The binder covers a mostly helical surface of an HPt domain-containing protein from Psychrosphaera, where methionines and other nonpolar residues lie beside acidic side chains and a short loop. The binder is a nanobody, numbered sequentially along its chain rather than by an antibody scheme. All structures and outcomes here are model predictions, so experiments might show different effects.

Target sequence: MKNTFCVDDLIMNFEGLPEVMLIDALESYCSEAQVYITELRSADLETSVRHAHSVKTMSKMVGARFMATICEEFEKTEGSGKVKKEHILAHWPEVKIEIETYVASLKY

Starting nanobody: QVQLVESGGGLVQAGGSLRLSCAASGSIESFWFVGWYRQAPGKQRELVAAISRRGNLGYADSVKGRFTLSRDNAKNTVYLQMNSLKPEDTAVYYCNVISGGSYWGQGTQVTVSS

Predicted complex (target, then binder):
């Protein structure tokens, strides 16, 4: 199983909050990170690095560890390393689906 | 970047009330969560109260019924009304915003004397 979404990180970062607010956090992540991901497709390098930073930070908060890792590598190398923006773009649908599946499991 | 300015702390006798304010530099409607944590000397920082963007509220068990969190979106300000204060409420109170990251104010001291 891929380490794309770690529920334990989510619970630790939001300990003390009721489940409905954990759902709020996950849905906020999906909607806000999607904006940055959409803009990333056509952004210049400077904007892409700033967007990767934003997605990294949000990903850490909700436990999306692999997304956080690849955004961090892209940010650190400013796209000159092994991680390219296309890796971030390709991974986003996978982490989004995993989170949405988890949210659905909480609502049923 | 989010800047947070807390105010309203002070010294109060047990049974008294204080109202804390946290003014944010950005639109608080866009934040995932806005709320208050507190830290007493030698203790870990703990949640006091938080409100989500959707209006859902969370309170620590120790403050339920005594503290009320509210927000004024037009002023980008969150308030913590603290009633029936006890000596164990003595702590530094921190405003916290979660919006793509976690941002903290510098804190305001609340001291509740017997």
């Amino acid at each position: 199983m891929k380490n794309t979404f770690c529920v334990d990180d989510l619970i630790m970062n939001f300990e003390g909050l009721p489940e409905v607010m954990l759902i709020d956090a996950l849905e906020s992540y999906c909607s806000e990170a999607q904006v940055y991901i959409t803009e990333l497709r056509s952004a210049d390098l400077e904007t892409s690095v700033r967007h990767a930073h934003s997605v990294k930070t949000m990903s850490k908060m909700v436990g999306a560890r692999f997304m956080a890792t690849i955004c961090e590598e892209f940010e650190k190398t400013e796209g000159s390393g092994k991680v390219k923006k296309e890796h971030i773009l390709a991974h986003w649908p996978e982490v989004k689906i995993e989170i949405e599946t988890y949210v659905a499991s909480l609502k049923y | 970047q989010v800047q947070l300015v807390e105010s309203g702390g002070g010294l109060v006798q047990a049974g008294g009330s204080l109202r804390l304010s946290c003014a944010a530099s950005g639109s608080i409607e866009s934040f995932w969560f806005v709320g208050w944590y507190r830290q007493a000397p030698g203790k870990q920082r703990e949640l006091v109260a938080a409100i989500s963007r959707r209006g859902n509220l969370g309170y620590a068990d120790s403050v339920k019924g005594r503290f009320t969190l509210s927000r004024d979106n037009a002023k980008n300000t969150v308030y913590l009304q603290m009633n029936s204060l006890k000596p164990e409420d003595t702590a530094v109170y921190y405003c916290n915003v979660i919006s793509g990251g976690s941002y903290w104010g510098q804190g305001t001291q609340v001291t509740v004397s017997s």

Each variant is built on, and compared with, the best design so far, called the current lead.

## Variant 1: S30Q/N56R/G100H

In the starting binder, S30 (CDR1) grazes target E32, N56 (CDR2) touches target V20 and hydrogen-bonds to D24, and G100 (CDR3) makes a backbone hydrogen bond with target M58. The predicted outcome of S30Q/N56R/G100H is improved binding, and it becomes the current lead. R56 forms a salt bridge with D24, while H100 hydrogen-bonds to E32 and rests against M58; Q30 makes no lasting contact. Pairing with the target's acids plausibly helps, though no single mutation can be credited.

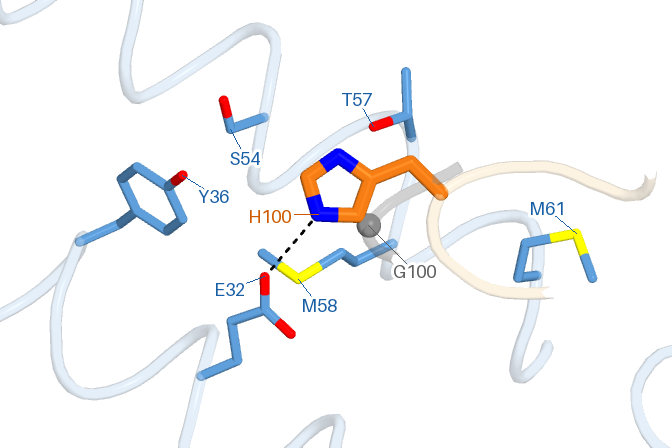
G100H near target E32 and M58, with the old side chain gray, the new one orange and target residues blue. Only one of the repeated predictions is pictured each time, with dashes for its possible hydrogen bonds; some don't hold up in repeat predictions, and the text doesn't count them.

## Variant 2: H100I

H100I replaces the histidine that contacts target E32 and M58. The binder is now predicted to bind less readily, so histidine stays. Isoleucine lies against target T57 and M58 but cannot hydrogen-bond to E32, and nonpolar contact apparently fails to compensate.

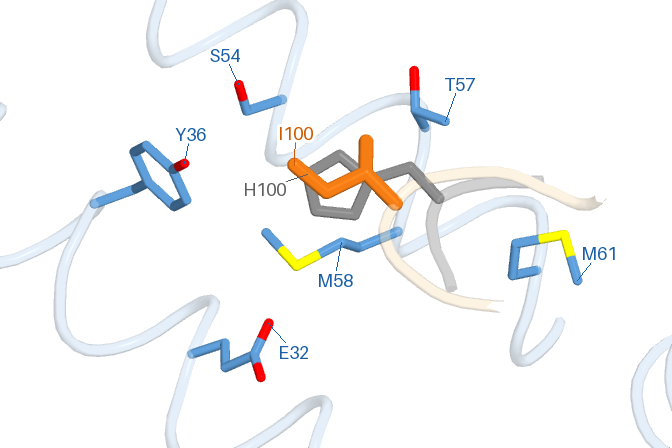
H100I near target E32, T57 and M58.

## Variant 3: R53S

R53S removes a CDR2 salt bridge to target E32. The change leaves predicted affinity about the same and is not kept. Serine hydrogen-bonds to target S28 while binder W32 and R54 gain contacts, which may offset the lost bridge.

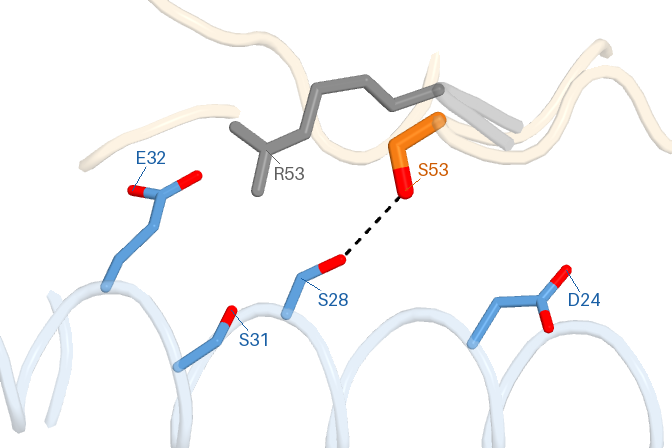
R53S near target S28 and E32.

## Variant 4: W32R

W32R replaces a CDR1 tryptophan that lies against target F14, S28, Y29, M58 and V62 and hydrogen-bonds to E32. It lowers predicted affinity sharply and is dropped. No reliable binding geometry emerges; a flexible, charged arginine is probably a poor substitute for a broad ring on this largely nonpolar patch.

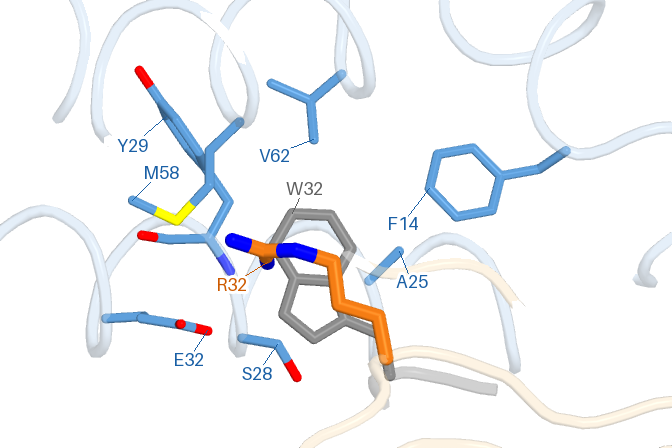
W32R, laid onto the earlier pose, near target F14, Y29, M58 and V62.

## Variant 5: S52A/R54T/S102G

In CDR2, S52 hydrogen-bonds to target D24 and R54 pairs with E27; S102 in CDR3 brushes target M61. The predicted outcome is a decline in binding, so the lead stands. Both polar interactions disappear and the smaller replacements make little contact, a plausible cost that cannot be assigned to one mutation.

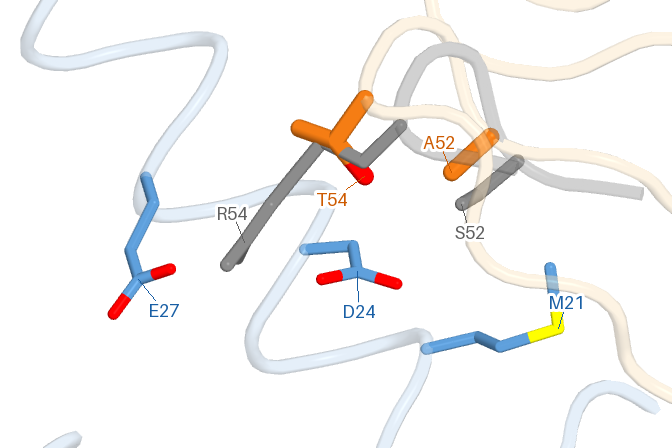
S52A/R54T near target M21, D24 and E27.

## Variant 6: F33I

F33I replaces a CDR1 ring that contacts target F14, L17, M21, D24 and A25. The binder is now predicted to bind far more readily, making this the current lead. Isoleucine retains F14, L17 and M21, while binder W32 gains target A25 and S102 settles against M61. A smaller hydrophobic side chain may let the surfaces seat better.

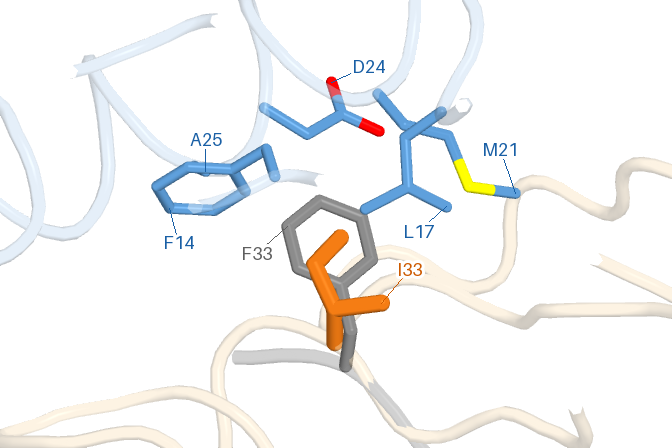
F33I near target F14, L17 and M21.

## Variant 7: R54G

R54G removes the arginine paired with target E27. Predicted affinity is essentially unaltered, and the lead is retained. Glycine makes no stable contact, suggesting that this salt bridge adds little.

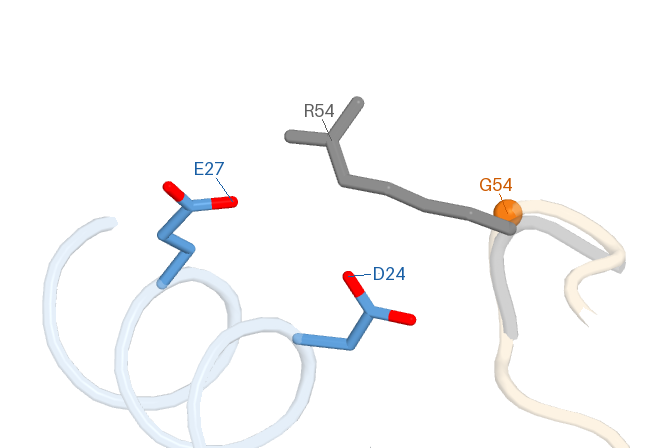
R54G near target D24 and E27.

## Variant 8: R53T

R53 in the current lead hydrogen-bonds to target S28 and pairs with E32. R53T keeps predicted affinity roughly unchanged and is not adopted. Threonine only skims S28, so, as with serine, the arginine appears dispensable.

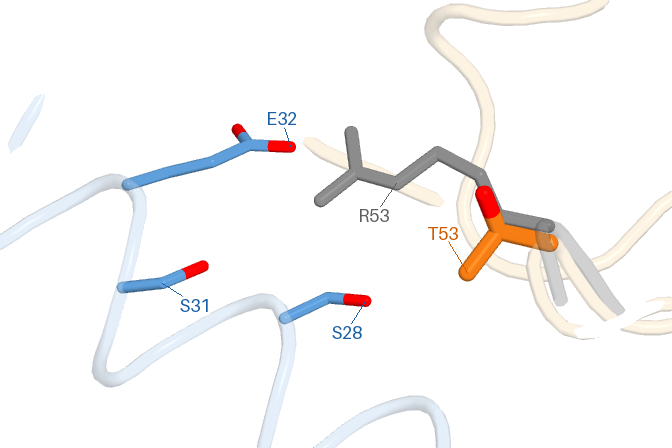
R53T near target S28 and E32.

## Variant 9: R56F

R56 rests on target V20 and forms a salt bridge with D24. The predicted outcome of R56F is weaker binding, and arginine stays. Phenylalanine preserves the V20 contact but offers the carboxylate no polar partner, the likely source of the loss.

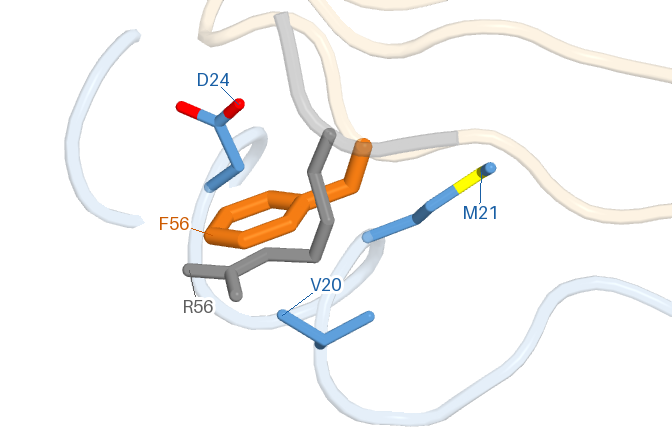
R56F near target V20 and D24.

## Variant 10: R56N/L57S/I98Y

Here R56, which contacts target V20 and D24, changes along with L57 (CDR2), which grazes target M21, and I98 (CDR3), which touches F14. The binder is predicted to bind much as before, and the lead stands. N56 hydrogen-bonds to D24, S57 remains peripheral, and Y98 spreads across target F14, L17 and M61. Gains and losses may cancel.

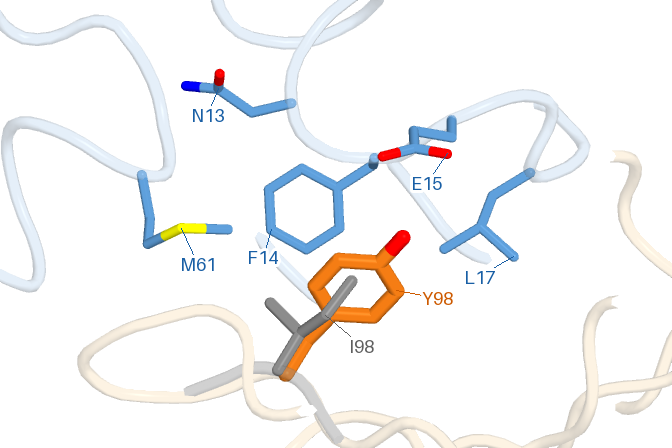
I98Y near target F14, L17 and M61.

## Variant 11: I33P/L57W/I98P

Binder I33 contacts target F14, L17 and M21, L57 brushes M21, and I98 touches F14. The triple change greatly decreases predicted affinity and is discarded. The complex cannot be modelled with confidence. Prolines restrict the backbone and remove its amide hydrogen, so they may distort both loops, though W57 could contribute.

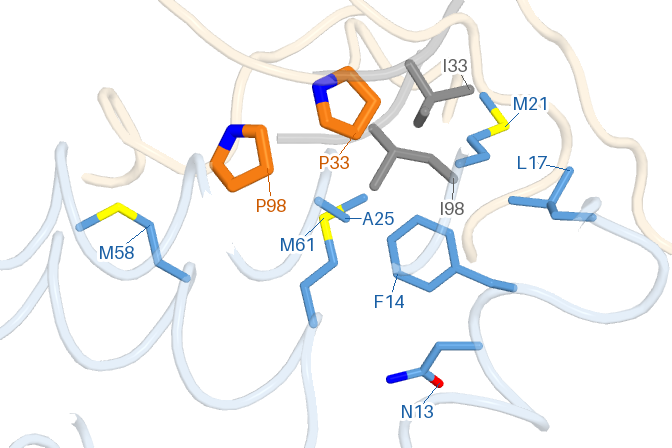
I33P/I98P near target F14, L17, M21 and M61.

## Variant 12: S99K/G101N/S102Y

In CDR3, S99 lightly touches target M58 and M61, G101 grazes M61, and S102 rests against it. Together the mutations lower predicted affinity and are not kept. K99 pairs with target E32, Y102 hydrogen-bonds to N13, and N101 stays marginal. However, binder H100 loses its bond to E32, and framework Y37 and R45 lose target E15. The new interactions may come at the expense of more useful ones.

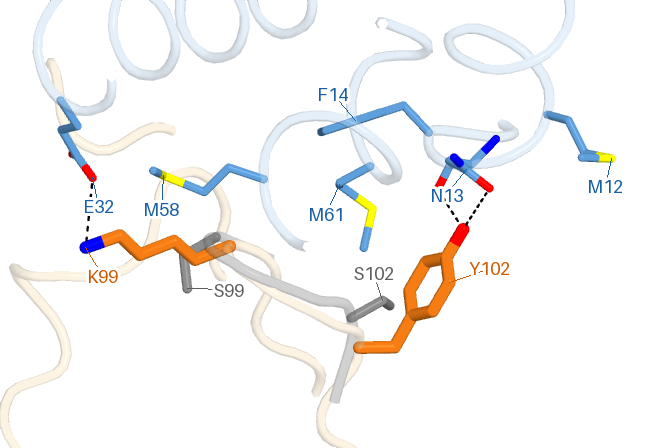
S99K/S102Y near target N13, E32 and M61.

## Variant 13: I33W/A50V/I51Y

I33 sits against target F14, L17 and M21; in CDR2, A50 contacts M21 and I51 skims it. The predicted outcome is a steep decline in binding, leaving the lead in place. No dependable pose results. All three side chains grow, so crowding around M21 is a reasonable explanation.

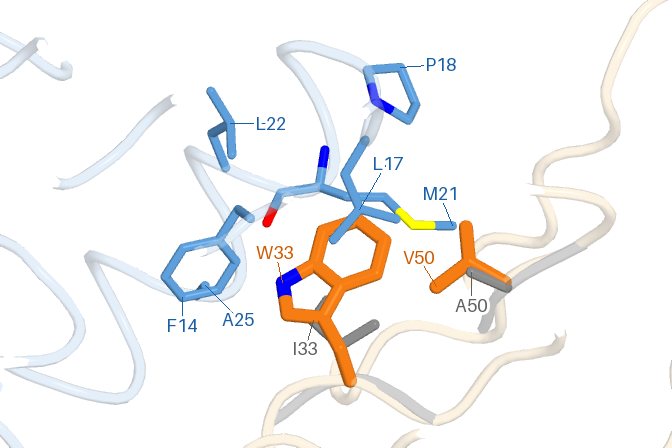
I33W/A50V, laid onto the earlier pose, near target F14, L17 and M21.

## Variant 14: R54L/I98Y/S99W

Binder R54 pairs with target E27, I98 touches F14, and S99 brushes M58 and M61. The binder is now predicted to bind more readily, and this variant becomes the current lead. L54 lies against target D24, and W99 hydrogen-bonds to E32. Y98 covers target F14, L17 and M61 and hydrogen-bonds to the E15 backbone. Rings that combine bulk with hydrogen bonding may suit this mixed surface, but I98Y also appeared in the neutral variant 10, so its share is uncertain.

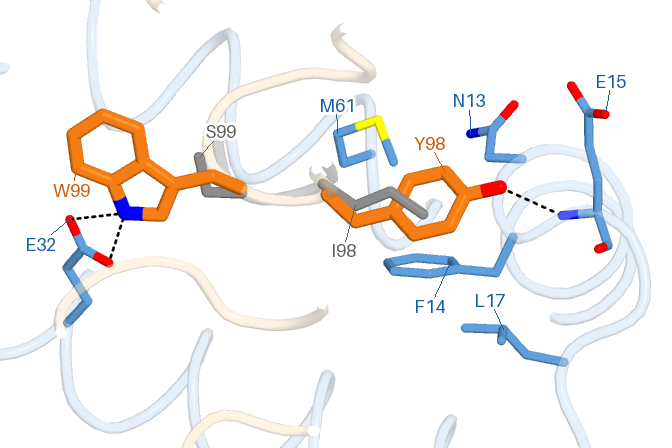
I98Y/S99W near target F14, E15, L17, E32 and M61.

## Variant 15: G101D

G101 makes only glancing contact with target M61. G101D does not appreciably alter predicted affinity and is not carried forward. Aspartate is equally peripheral, which probably explains why its charge is tolerated.

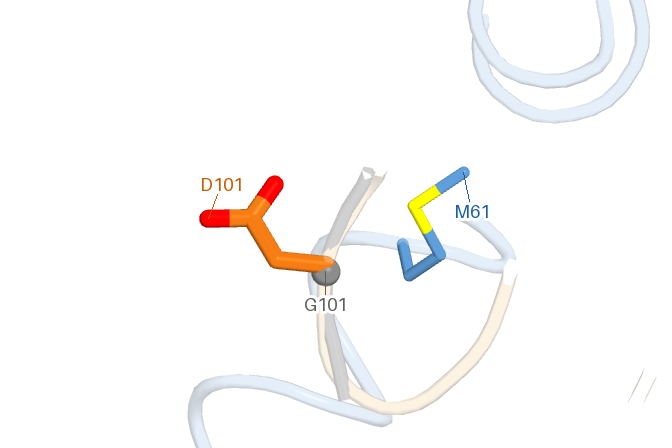
G101D near target M61.

## Variant 16: I33E/I51L/H100I

I33 now touches target L17, I51 grazes M21, and H100 contacts target Y36 and M58 while hydrogen-bonding to E32. The combination lowers predicted affinity greatly and is dropped. E33 places a charge against nonpolar L17 and M21, while L51 remains marginal. I100 gains target S54 and T57 but forfeits the E32 bond. H100I was unfavorable alone, and partly burying a carboxylate probably adds to the penalty.

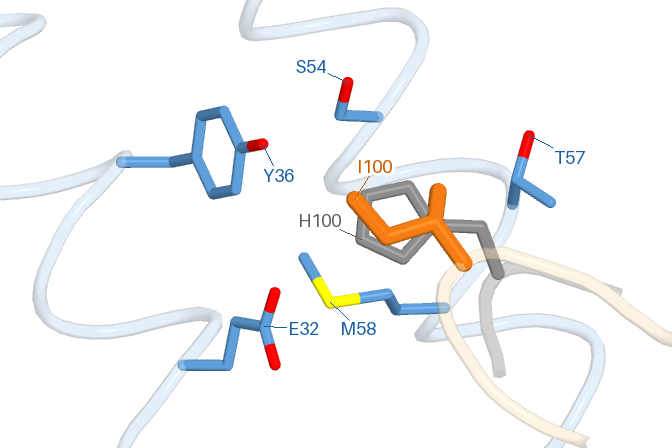
H100I near target E32, Y36, S54, T57 and M58.

## Variant 17: S52A/Y98N/G101A

Binder S52 hydrogen-bonds to target D24, Y98 contacts F14, E15, L17 and M61, and G101 skims M61. The predicted outcome is little change in binding, so the lead stands. A52 still touches D24, N98 retains F14 and M61, and A101 stays peripheral. Two hydrogen bonds vanish without evident cost; renewed contact of binder I33 with target F14 and M21 may compensate.

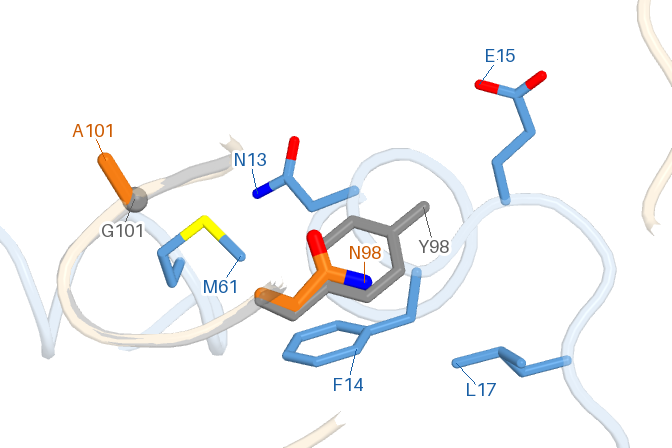
Y98N/G101A near target F14, E15, L17 and M61.

## The resulting design

Variant 14 is the best overall, carrying S30Q/F33I/R54L/N56R/I98Y/S99W/G100H. It is predicted to bind far better than the starting nanobody, with a confidently modelled interface.

Final sequence: QVQLVESGGGLVQAGGSLRLSCAASGSIEQFWIVGWYRQAPGKQRELVAAISRLGRLGYADSVKGRFTLSRDNAKNTVYLQMNSLKPEDTAVYYCNVYWHGSYWGQGTQVTVSS

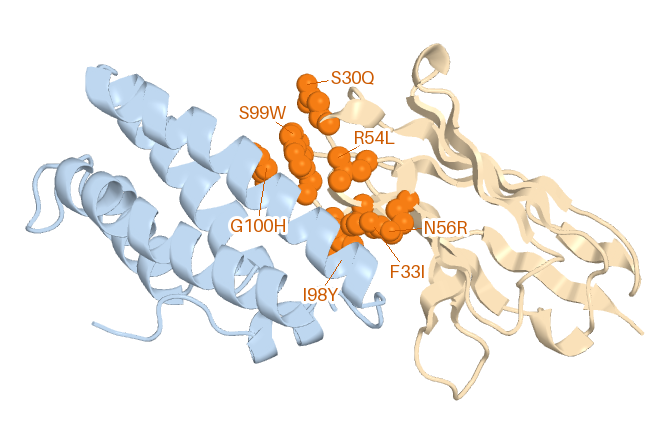
The final complex, with the target pale blue, the binder pale orange and side chains that differ from the start shown as orange spheres.

## What this target wants

The predictions favor a hydrophobic center with polar partners for the neighboring acids. Binder position 32 favors tryptophan over arginine on the patch formed by target F14, Y29, M58 and V62. Position 33 favors a moderately sized hydrophobe near target L17, with isoleucine clearly ahead of phenylalanine. Histidine at 100 supplies a hydrogen bond to target E32, and position 56 favors a polar partner for target D24, such as arginine. Framework Y37 and R45 engage target E15.

Y98 and W99 belong to the best combination, although neither is shown to help alone. Positions 53, 54 and 101 are permissive, so not every salt bridge is worth preserving. The predictions argue against purely nonpolar replacements at 56 and 100 and, less certainly because the mutations came in groups, against charge at 33, prolines at 33 and 98, and added bulk around target M21.